# Mutating a nanobody against a DUF86 domain-containing protein

The target is a DUF86 domain-containing protein from Flavobacteriales, or possibly one domain of it. The site is a largely helical surface with adjoining loops, and the binder is a 119-residue nanobody (VHH).

Target sequence: MKHNLGNLERINHILDAIEKIEIITENISMETFNSNMEKYLSVERLLEIIGEAANHISEEVLYDEDNSTPWKLIIGLRNILSHEYFRVDSKTIYQLATKDIVPLKKEILRIKNKLENN

Starting binder: EVQLLESGGGEVQPGGSLRLSCAASGFTFSDYAMSWYRQAPGKQREWVSHIFVNGGTYYAESVKGRFTISRDNAKNTLYLQMSSLRAEDTAVYYCARHEGALFGAFMVWGQGTLVTVKP

The predicted pose of the binder on its target:
């Protein structure tokens, strides 16, 4: 497989961003998160980084199995979060950071393990 | 019990229009992000469009400008207005409820409605 080292680098960038999100949102309520612009904006930026990193991983690696992971939505997170004609509110950012990130982390770890064992 | 029931599929000429509906029951519809997916024969299910709880919308590049997702929370109904239909839009269309904002481990799916675009 060409560029597996590059794919692994991008996967590790995603994991690093996920871990930072987990730290920022550790034991935080939605109400506290919604009133804390520094946390909300930091999480928003980390989600954009995840989408950008995913955009540079080859489709062969991302779509290696039939699953429901919406990689096109994940790759598009920058556009979704900063779209000129609608705004994603802090409640939605909280849900992305606390609910959506969980299955994303599981899938990224599965992909990482597969690449490392090939 | 949570149910999603799609309707409005059918046969249509290229360039034509259809409006799909998804009737939701068994949950507080307004609390959930919703999507449309489609599956052409012999292909993987692919994402088409998404609507957030706050009403923001997002589209796959292949349907942008032709399809419009909307919701009516008072009627517990999700819609997909399709226009300028092409042969490649032929598929079974599914309504999906997300547990998270974009996706989640436990998505709920409808049974699907068939859209066929023919000359």
């Amino acid at each position: 497989m060409k560029h597996n080292l590059g794919n692994l680098e991008r996967i590790n960038h995603i994991l690093d961003a996920i871990e930072k999100i987990e730290i920022i949102t550790e034991n935080i309520s939605m109400e506290t998160f919604n009133s804390n612009m520094e946390k909300y904006l930091s999480v928003e930026r980390l989600l954009e980084i995840i989408g950008e990193a995913a955009n540079h991983i080859s489709e062969e690696v991302l779509y290696d199995e039939d699953n429901s992971t919406p990689w096109k939505l994940i790759i598009g997170l920058r556009n979704i979060l900063s779209h000129e004609y609608f705004r994603v509110d802090s409640k939605t950012i909280y849900q992305l950071a606390t609910k959506d990130i969980v299955p994303l982390k599981k899938e990224i770890l599965r992909i990482k393990n597969k690449l490392e064992n090939n | 019990e949570v149910q999603l029931l799609e309707s409005g599929g059918g046969e249509v000429q290229p360039g034509g229009s259809l409006r799909l509906s998804c009737a939701a029951s068994g949950f507080t519809f307004s609390d959930y992000a919703m999507s449309w997916y489609r599956q052409a024969p012999g292909k993987q299910r692919e994402w088409v469009s998404h609507i957030f709880v706050n009403g923001g919308t997002y589209y796959a590049e292949s349907v942008k400008g032709r399809f419009t997702i909307s919701r009516d929370n008072a009627k517990n109904t999700l819609y997909l207005q399709m226009s300028s239909l092409r042969a490649e839009d032929t598929a079974v269309y599914y309504c999906a409820r997300h547990e998270g904002a974009l996706f989640g481990a436990f998505m709920v799916w409808g049974q699907g409605t068939l859209v066929t675009v023919k000359p």

Numbering is sequential along each chain rather than following an antibody scheme. At the start, the binder's framework residue Trp47 rests on target Leu73. In the binding loop CDR2, Phe52 meets target Ile80, Phe86 and Thr92, while Tyr58 meets target Leu73 and Ile80. In CDR3, Ala101 and Leu102 lie against target Leu96, and Phe103 against target Pro70, Ile74, Asp100, Pro103 and Leu104. The backbone of this CDR3 stretch hydrogen-bonds to target Asp100.

All structures and binding effects here are computed rather than measured, and may be mistaken. Each variant is made from the baseline, the best design so far, and compared with it.

## 1. Val53→Asp and Phe106→Asp

Problem: After Val53→Asp and Phe106→Asp, how well does the nanobody bind?

Solution: Better than before, by prediction, and both mutations enter the baseline. In CDR2, Val53 has no steady partner, whereas Asp53 forms a salt bridge with target Lys91. Position 106 in CDR3 makes no lasting contact either way. The charge pairing plausibly helps, but its effect cannot be separated from that of Asp106.

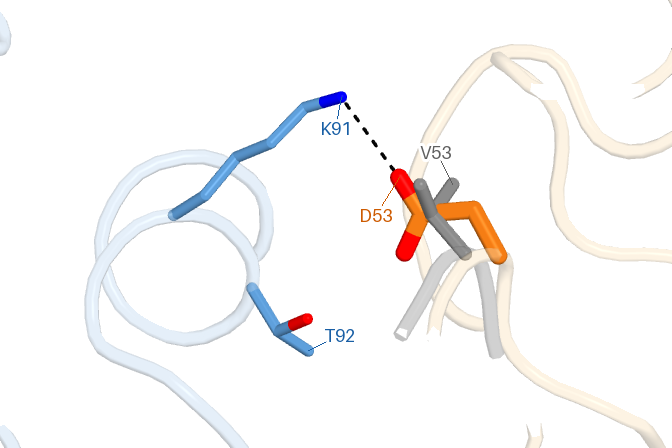
Val53→Asp, with the old side chain gray, the new one orange, and target Lys91 and Thr92 blue. Dashes in these pictures mark polar contacts in a single prediction; the text counts only contacts that most of the models share.

## 2. Phe103→Asn

Problem: Does Phe103→Asn leave binding better or worse than the baseline's?

Solution: Predicted binding is worse, so the baseline stands. Phe103 in CDR3 sits among target Pro70, Ile74, Asp100 and Leu104, while the variant cannot be placed reliably. A small polar amide is probably a poor substitute for a ring in this mostly nonpolar patch.

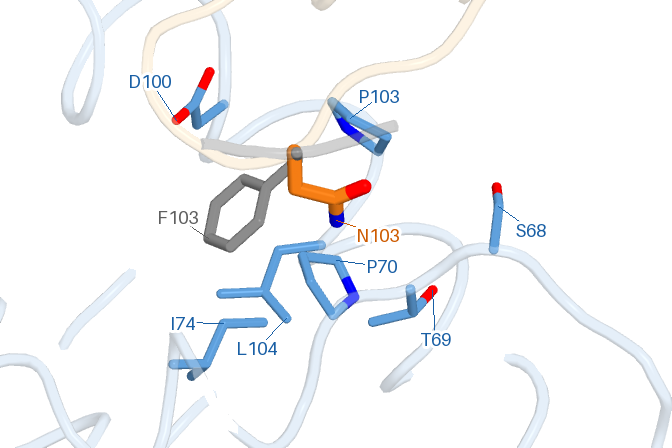
Phe103→Asn beside target Pro70, Ile74, Asp100 and Leu104.

## 3. Asn54→Ser

Problem: Is the Asn54→Ser variant worth synthesizing for tighter binding?

Solution: Probably not; computed binding looks unchanged, and Asn54 stays. This CDR2 residue only grazes target Arg87 and Asp89, and serine similarly brushes target Asp89 and Thr92. Exchanging small polar groups at the rim seems to matter little.

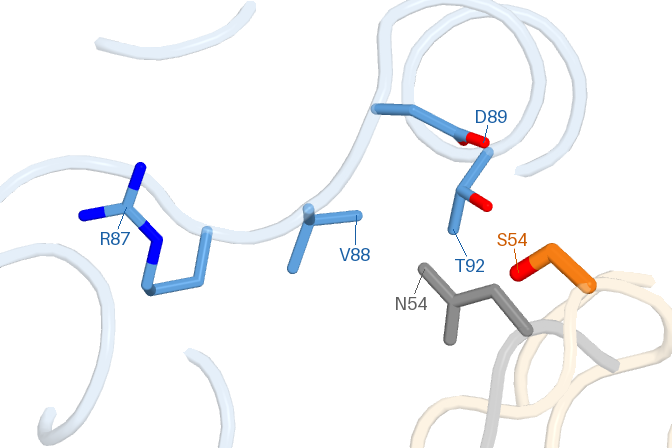
Asn54→Ser near target Arg87, Asp89 and Thr92.

## 4. Asp53→Gly and Ala101→Met

Problem: Would Asp53→Gly with Ala101→Met make binding worse or better?

Solution: Far worse, as modelled, and neither is kept. In the baseline, Asp53 pairs with target Lys91 and Ala101 nestles against target Leu96. The variant has no dependable structure with the target. Glycine cannot form the salt bridge and methionine may crowd CDR3, so either could be responsible.

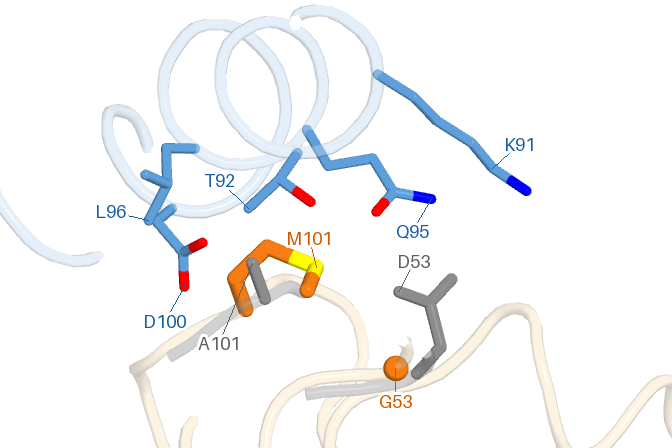
Asp53→Gly and Ala101→Met with target Lys91, Leu96 and Asp100.

## 5. Phe52→Ile and Ala101→Tyr

Problem: Do Phe52→Ile and Ala101→Tyr leave affinity intact?

Solution: No, predicted affinity drops, and the baseline holds. Phe52 normally lies on target Ile80 and Thr92, and Ala101 on target Leu96, but their replacements' contacts are uncertain. Branched isoleucine may fit less well than a flat ring, or tyrosine may be too large for alanine's place.

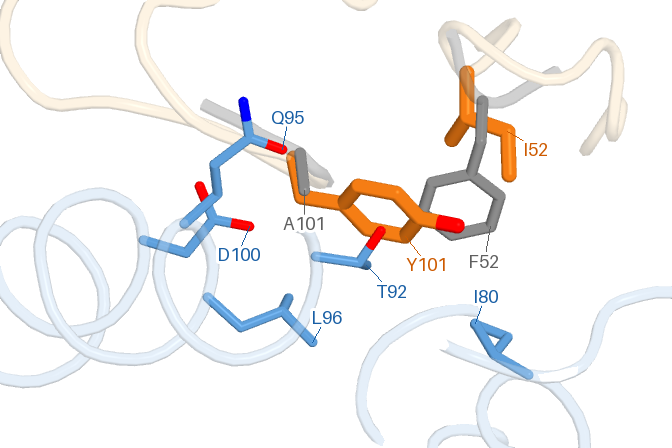
Phe52→Ile and Ala101→Tyr with target Ile80, Thr92 and Leu96.

## 6. Tyr58→Met

Problem: How well does the nanobody bind after Tyr58→Met?

Solution: It is expected to bind about as well as before, so Tyr58 remains. In this baseline the CDR2 tyrosine touches target Ile80, and methionine also reaches target Leu73 and Gly76. A flexible nonpolar chain can apparently stand in for the ring, although its wider reach brings no clear gain.

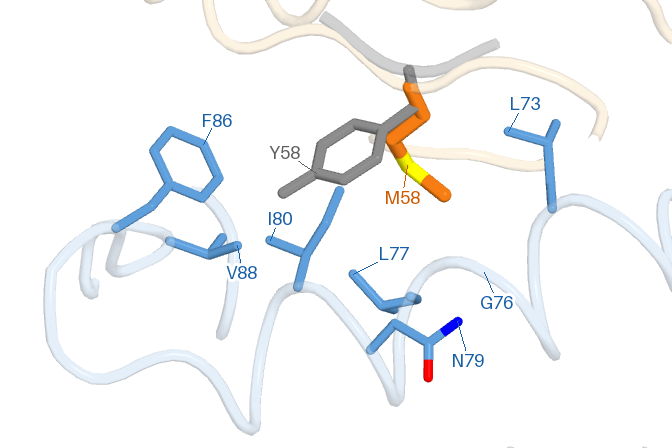
Tyr58→Met beside target Leu73, Gly76 and Ile80.

## 7. Phe52→Val and Phe103→Asp

Problem: Is binding better or worse than the baseline's with Phe52→Val and Phe103→Asp?

Solution: The prediction is far worse, and both are discarded. The variant gives up the ring against target Ile80 and Thr92 and the ring against target Pro70, Ile74 and Leu104, and no convincing arrangement emerges. Valine offers less surface, and aspartate would bring negative charge into nonpolar surroundings beside target Asp100. Both may contribute.

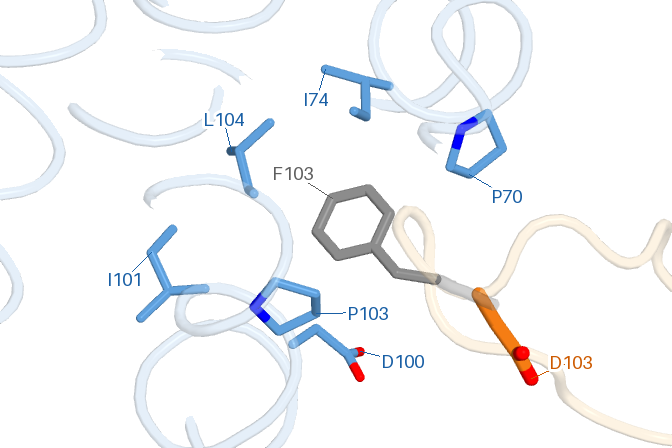
Phe103→Asp among target Pro70, Ile74, Asp100 and Leu104.

## 8. His50→Met and Gly55→Tyr

Problem: If the goal is tighter binding, is His50→Met with Gly55→Tyr worth making?

Solution: No, it is predicted to bind far worse and is set aside. In CDR2, His50 leans on target Leu73, while Gly55 has no steady partner. The variant's placement is unresolved, so contacts cannot settle the cause. Histidine's fit may matter, or the loop may need glycine's backbone freedom.

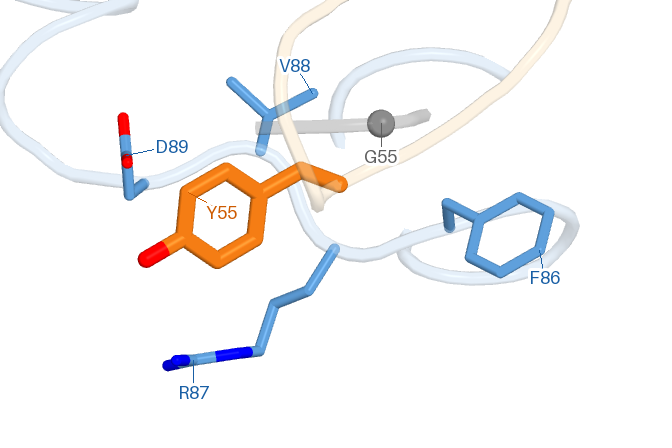
Gly55→Tyr, laid onto the baseline's pose, near target Phe86, Arg87 and Asp89.

## 9. Asp53→Lys and Tyr58→Asp

Problem: Hypothetically, would Asp53→Lys and Tyr58→Asp weaken or strengthen binding?

Solution: They weaken computed binding, and the baseline is unchanged. The new contacts cannot be assigned, but lysine would face a like charge in target Lys91, where Asp53 makes a salt bridge. Asp58 would put a charge where tyrosine covers the target's nonpolar Ile80. Either mismatch could explain the loss.

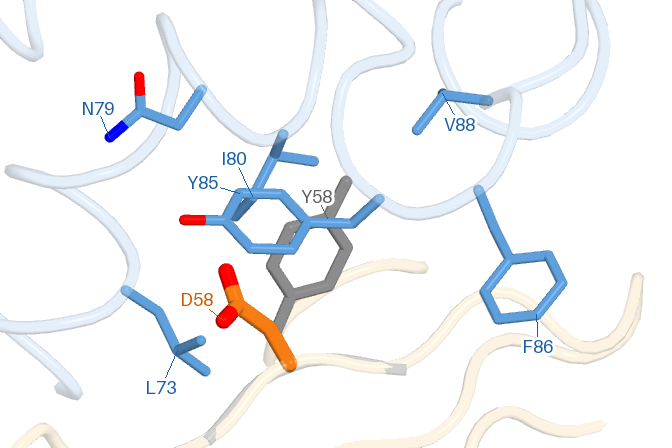
Tyr58→Asp, superimposed on the baseline's pose, with target Leu73, Asn79 and Ile80.

## 10. Phe52→Val and Gly56→Tyr

Problem: Is affinity preserved after Phe52→Val and Gly56→Tyr?

Solution: No, it is expected to fall, so neither is adopted. Phe52 covers target Ile80 and Thr92, and Gly56, also in CDR2, skims target Phe86. The variant has no well-defined binding position. Another setback on replacing Phe52 suggests that its ring matters, though bulk at position 56 could also hurt.

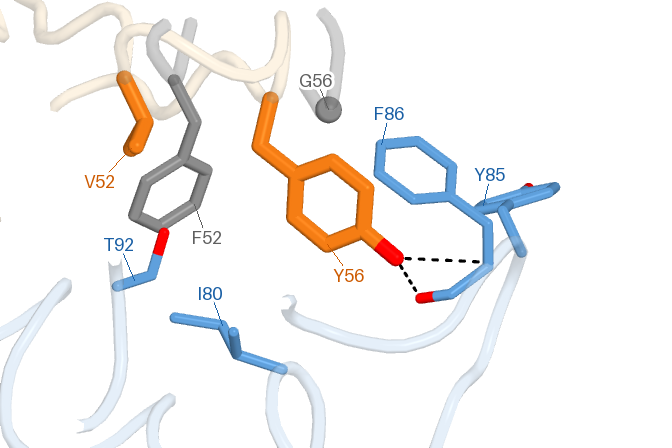
Phe52→Val and Gly56→Tyr near target Ile80, Phe86 and Thr92.

## 11. Ala105→Gly and Met107→Glu

Problem: After Ala105→Gly and Met107→Glu, how does binding fare?

Solution: It improves in the prediction, and both CDR3 mutations join the baseline. Ala105 rests on target Pro103, which Gly105 hardly reaches, and neither residue at 107 holds a steady contact. Elsewhere, binder Phe103 regains target Pro103 and binder Tyr58 regains target Leu73. Glycine may let the loop settle, or glutamate may suit an exposed position; neither is tested alone.

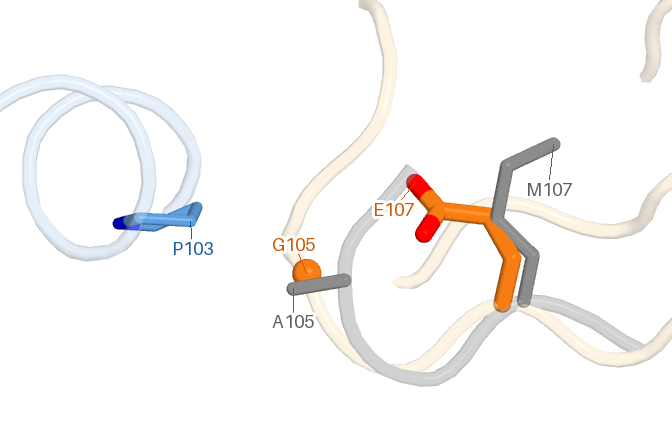
Ala105→Gly and Met107→Glu with target Pro103.

## 12. Ala101→Thr and Phe103→Ala

Problem: Do Ala101→Thr and Phe103→Ala leave the nanobody binding better or worse?

Solution: Modelled binding is far worse, and the baseline stays. No trustworthy complex results. Alanine cannot span the patch that Phe103 covers, including target Pro70, Ile74, Pro103 and Leu104. Branched threonine may also sit awkwardly where Ala101 meets target Leu96.

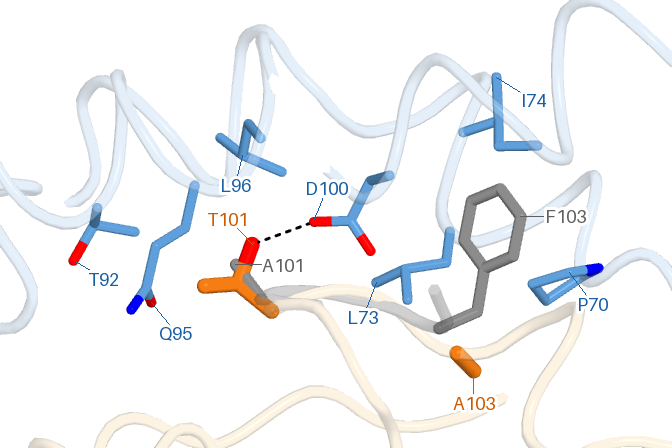
Ala101→Thr and Phe103→Ala with target Pro70, Ile74, Leu96 and Asp100.

## 13. Asn54→Asp and Ala101→Ser

Problem: Is Asn54→Asp with Ala101→Ser worth synthesizing for higher affinity?

Solution: No, predicted binding is far worse, and both are dropped. Ser101 keeps alanine's contacts with target Leu96 and Asp100, adding hydrogen bonds to target Gln95 and the backbone of target Thr92. Asp54 largely loses the contact Asn54 now makes with target Phe86. These changes do not explain so large a loss. Burying a hydroxyl may cost more than its bonds repay, or target Asp89 may repel Asp54.

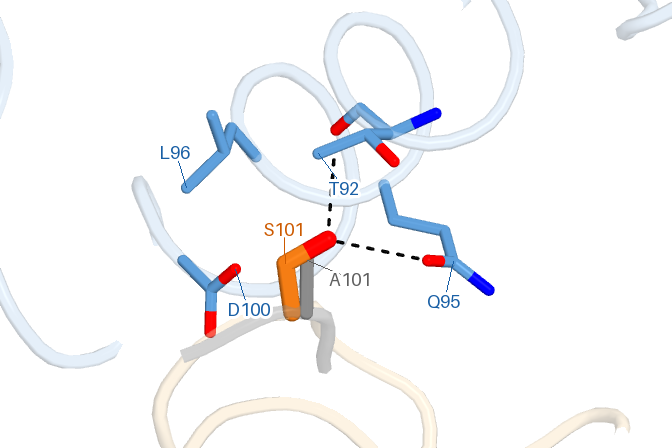
Ala101→Ser beside target Thr92, Gln95, Leu96 and Asp100.

## 14. Tyr59→Asp

Problem: Would Tyr59→Asp make the nanobody worse or better at binding?

Solution: Better, as computed, and this variant becomes the baseline. Neither residue at this CDR2 position steadily touches the target, although binder Trp47 gains contact with target Pro70. The benefit seems indirect, and the contacts leave its cause unclear.

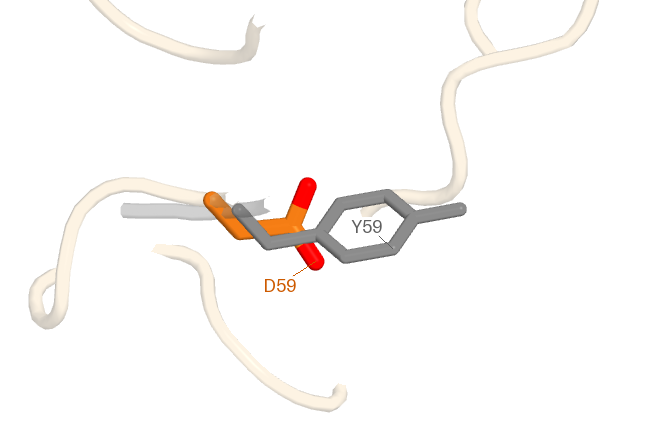
Tyr59→Asp, with no target residue close enough to be drawn.

## 15. Leu102→Asp and Glu107→Ser

Problem: Does affinity stay intact with Leu102→Asp and Glu107→Ser?

Solution: No, predicted affinity falls sharply, and neither is carried forward. Leu102 in CDR3 sits among target Leu73, Ile74, Leu77 and Leu96, whereas Glu107 just brushes target Ser68. The variant cannot be positioned with confidence. A charge in that hydrophobic cluster is the likelier cause, though Ser107 may contribute.

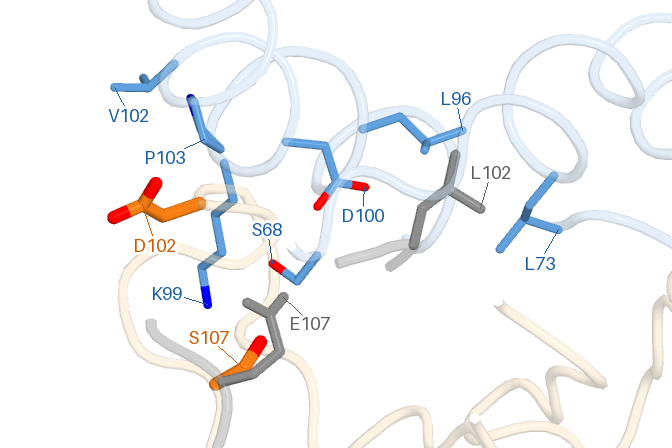
Leu102→Asp and Glu107→Ser, laid onto the baseline's pose, with target Ser68, Leu73, Leu96 and Asp100.

## 16. Phe52→His and Thr57→Val

Problem: With Phe52→His and Thr57→Val, how well does the nanobody bind?

Solution: Far less well, by prediction, so the baseline holds. His52 keeps target Thr92 but loses phenylalanine's contacts with target Ile80 and Phe86. Val57, also in CDR2, lacks threonine's faint touch on target Phe86. The binder shifts: its Glu99 gains a salt bridge with target Lys99, but its Gln44, Leu102 and Phe103 lose contacts. Histidine may be too polar here, although its effect is not isolated.

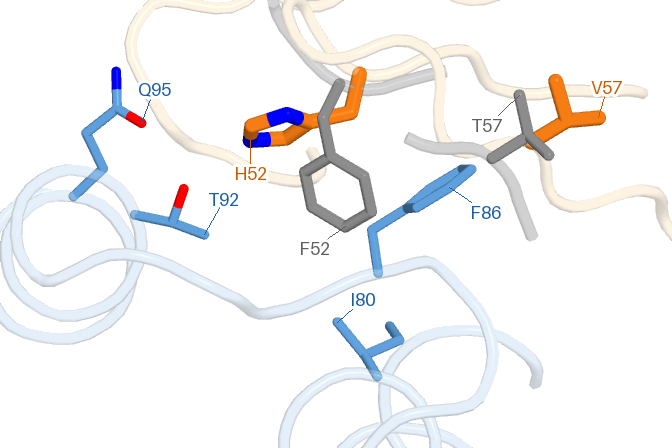
Phe52→His and Thr57→Val near target Ile80, Phe86 and Thr92.

## 17. Ala101→Phe

Problem: Compared with the baseline, does Ala101→Phe bind better or worse?

Solution: It is expected to bind worse, and alanine stays. Phe101 retains target Leu96 and Asp100 and reaches target Thr92. However, binder Phe52 loses that same threonine, binder Asp53 loses its salt bridge, and binder Tyr58 loses target Gly76. The larger side chain appears to gain contact at CDR2's expense.

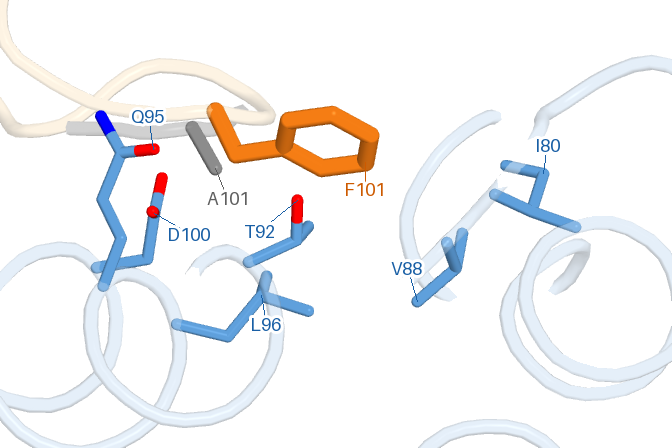
Ala101→Phe among target Ile80, Thr92, Leu96 and Asp100.

## 18. Tyr58→Leu and Phe103→Tyr

Problem: For tighter binding, is Tyr58→Leu with Phe103→Tyr worth making?

Solution: No, modelled binding is worse, and neither is kept. Leu58 holds target Leu73 and Ile80 but misses target Gly76 and Asn79, which Tyr58 now reaches. Tyr103 gains target Thr69 and Asp100 and hydrogen-bonds to the backbone of target Leu104, yet loses nonpolar contact with that leucine and target Ile74. Poorer packing at either position may outweigh the gains.

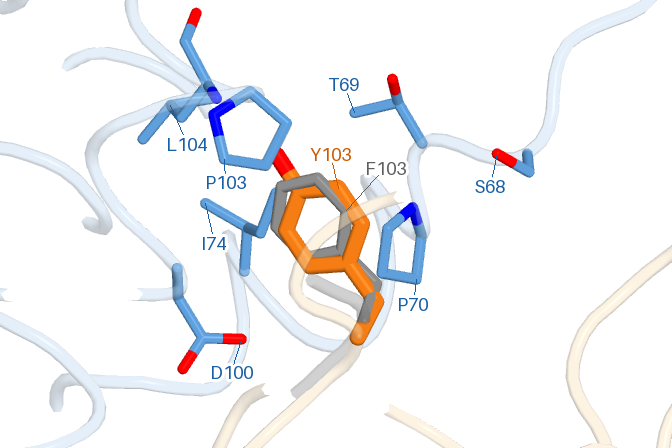
Phe103→Tyr beside target Thr69, Pro70, Ile74 and Leu104.

## 19. Tyr58→Trp

Problem: Hypothetically, would Tyr58→Trp make binding worse or better?

Solution: Worse, according to the prediction, so tyrosine remains. Tryptophan keeps target Leu73, Asn79 and Ile80 while trading target Gly76 for His83. Binder Trp47 loses target Pro70, and binder Gly104 loses its backbone hydrogen bond to target Asp100. The bigger ring may nudge the wider interface out of alignment.

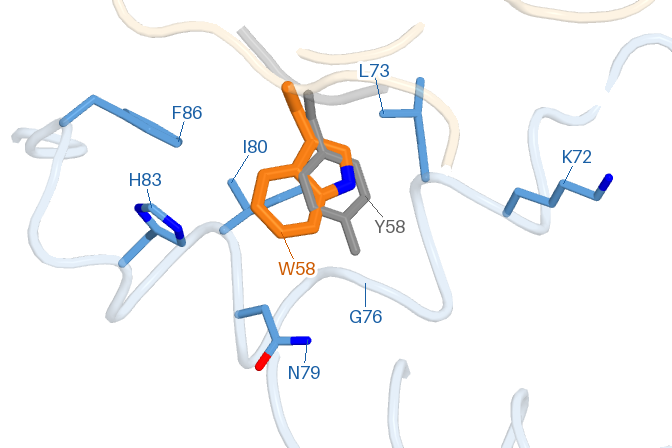
Tyr58→Trp near target Leu73, Gly76, Asn79, Ile80 and His83.

## What this target wants from a binder

The best design is variant 14, which carries Val53→Asp, Tyr59→Asp, Ala105→Gly, Phe106→Asp and Met107→Glu. It is predicted to bind far better than the starting nanobody, with a confidently modelled interface.

Final binder: EVQLLESGGGEVQPGGSLRLSCAASGFTFSDYAMSWYRQAPGKQREWVSHIFDNGGTYDAESVKGRFTISRDNAKNTLYLQMSSLRAEDTAVYYCARHEGALFGGDEVWGQGTLVTVKP

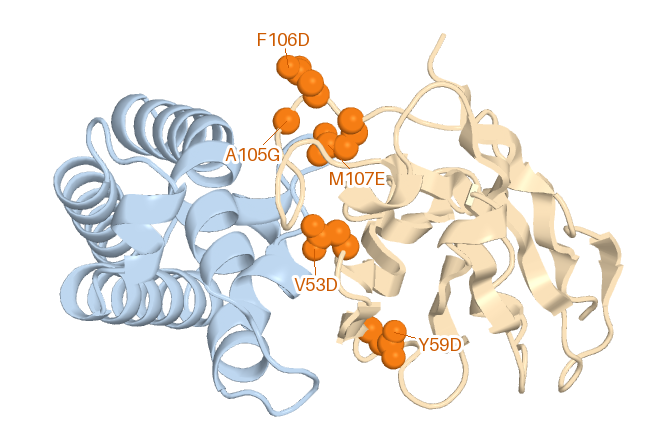
The final complex, with the target pale blue, the binder pale orange, and side chains that differ from the start as orange spheres.

The predictions favor a nonpolar CDR3 tip: small Ala101 against target Leu96, Leu102 in the cluster around target Ile74 and Leu77, and Phe103 among target Pro70, Pro103 and Leu104. The backbone at binder positions 101, 102 and 104 hydrogen-bonds to target Asp100.

In CDR2, they favor Phe52 against target Ile80, Phe86 and Thr92, an acidic residue at 53 facing target Lys91, and tyrosine or methionine at 58. Binder His50 and Trp47 cover target Leu73, while the framework's Tyr37, Gln44, Arg45 and Trp109 engage the target from Tyr63 to Ser68. Improved variants also carry Gly105 and acidic residues at 59, 106 and 107, all with little direct contact. Much of this evidence comes from paired mutations, so individual preferences are tentative.

The predictions argue against bulk at binder position 101, polar or smaller replacements for Phe52, Leu102 and Phe103, tryptophan at 58, and possibly large residues in place of Gly55 and Gly56. They favor preserving the nonpolar fit over adding hydrogen bonds or salt bridges that disturb it.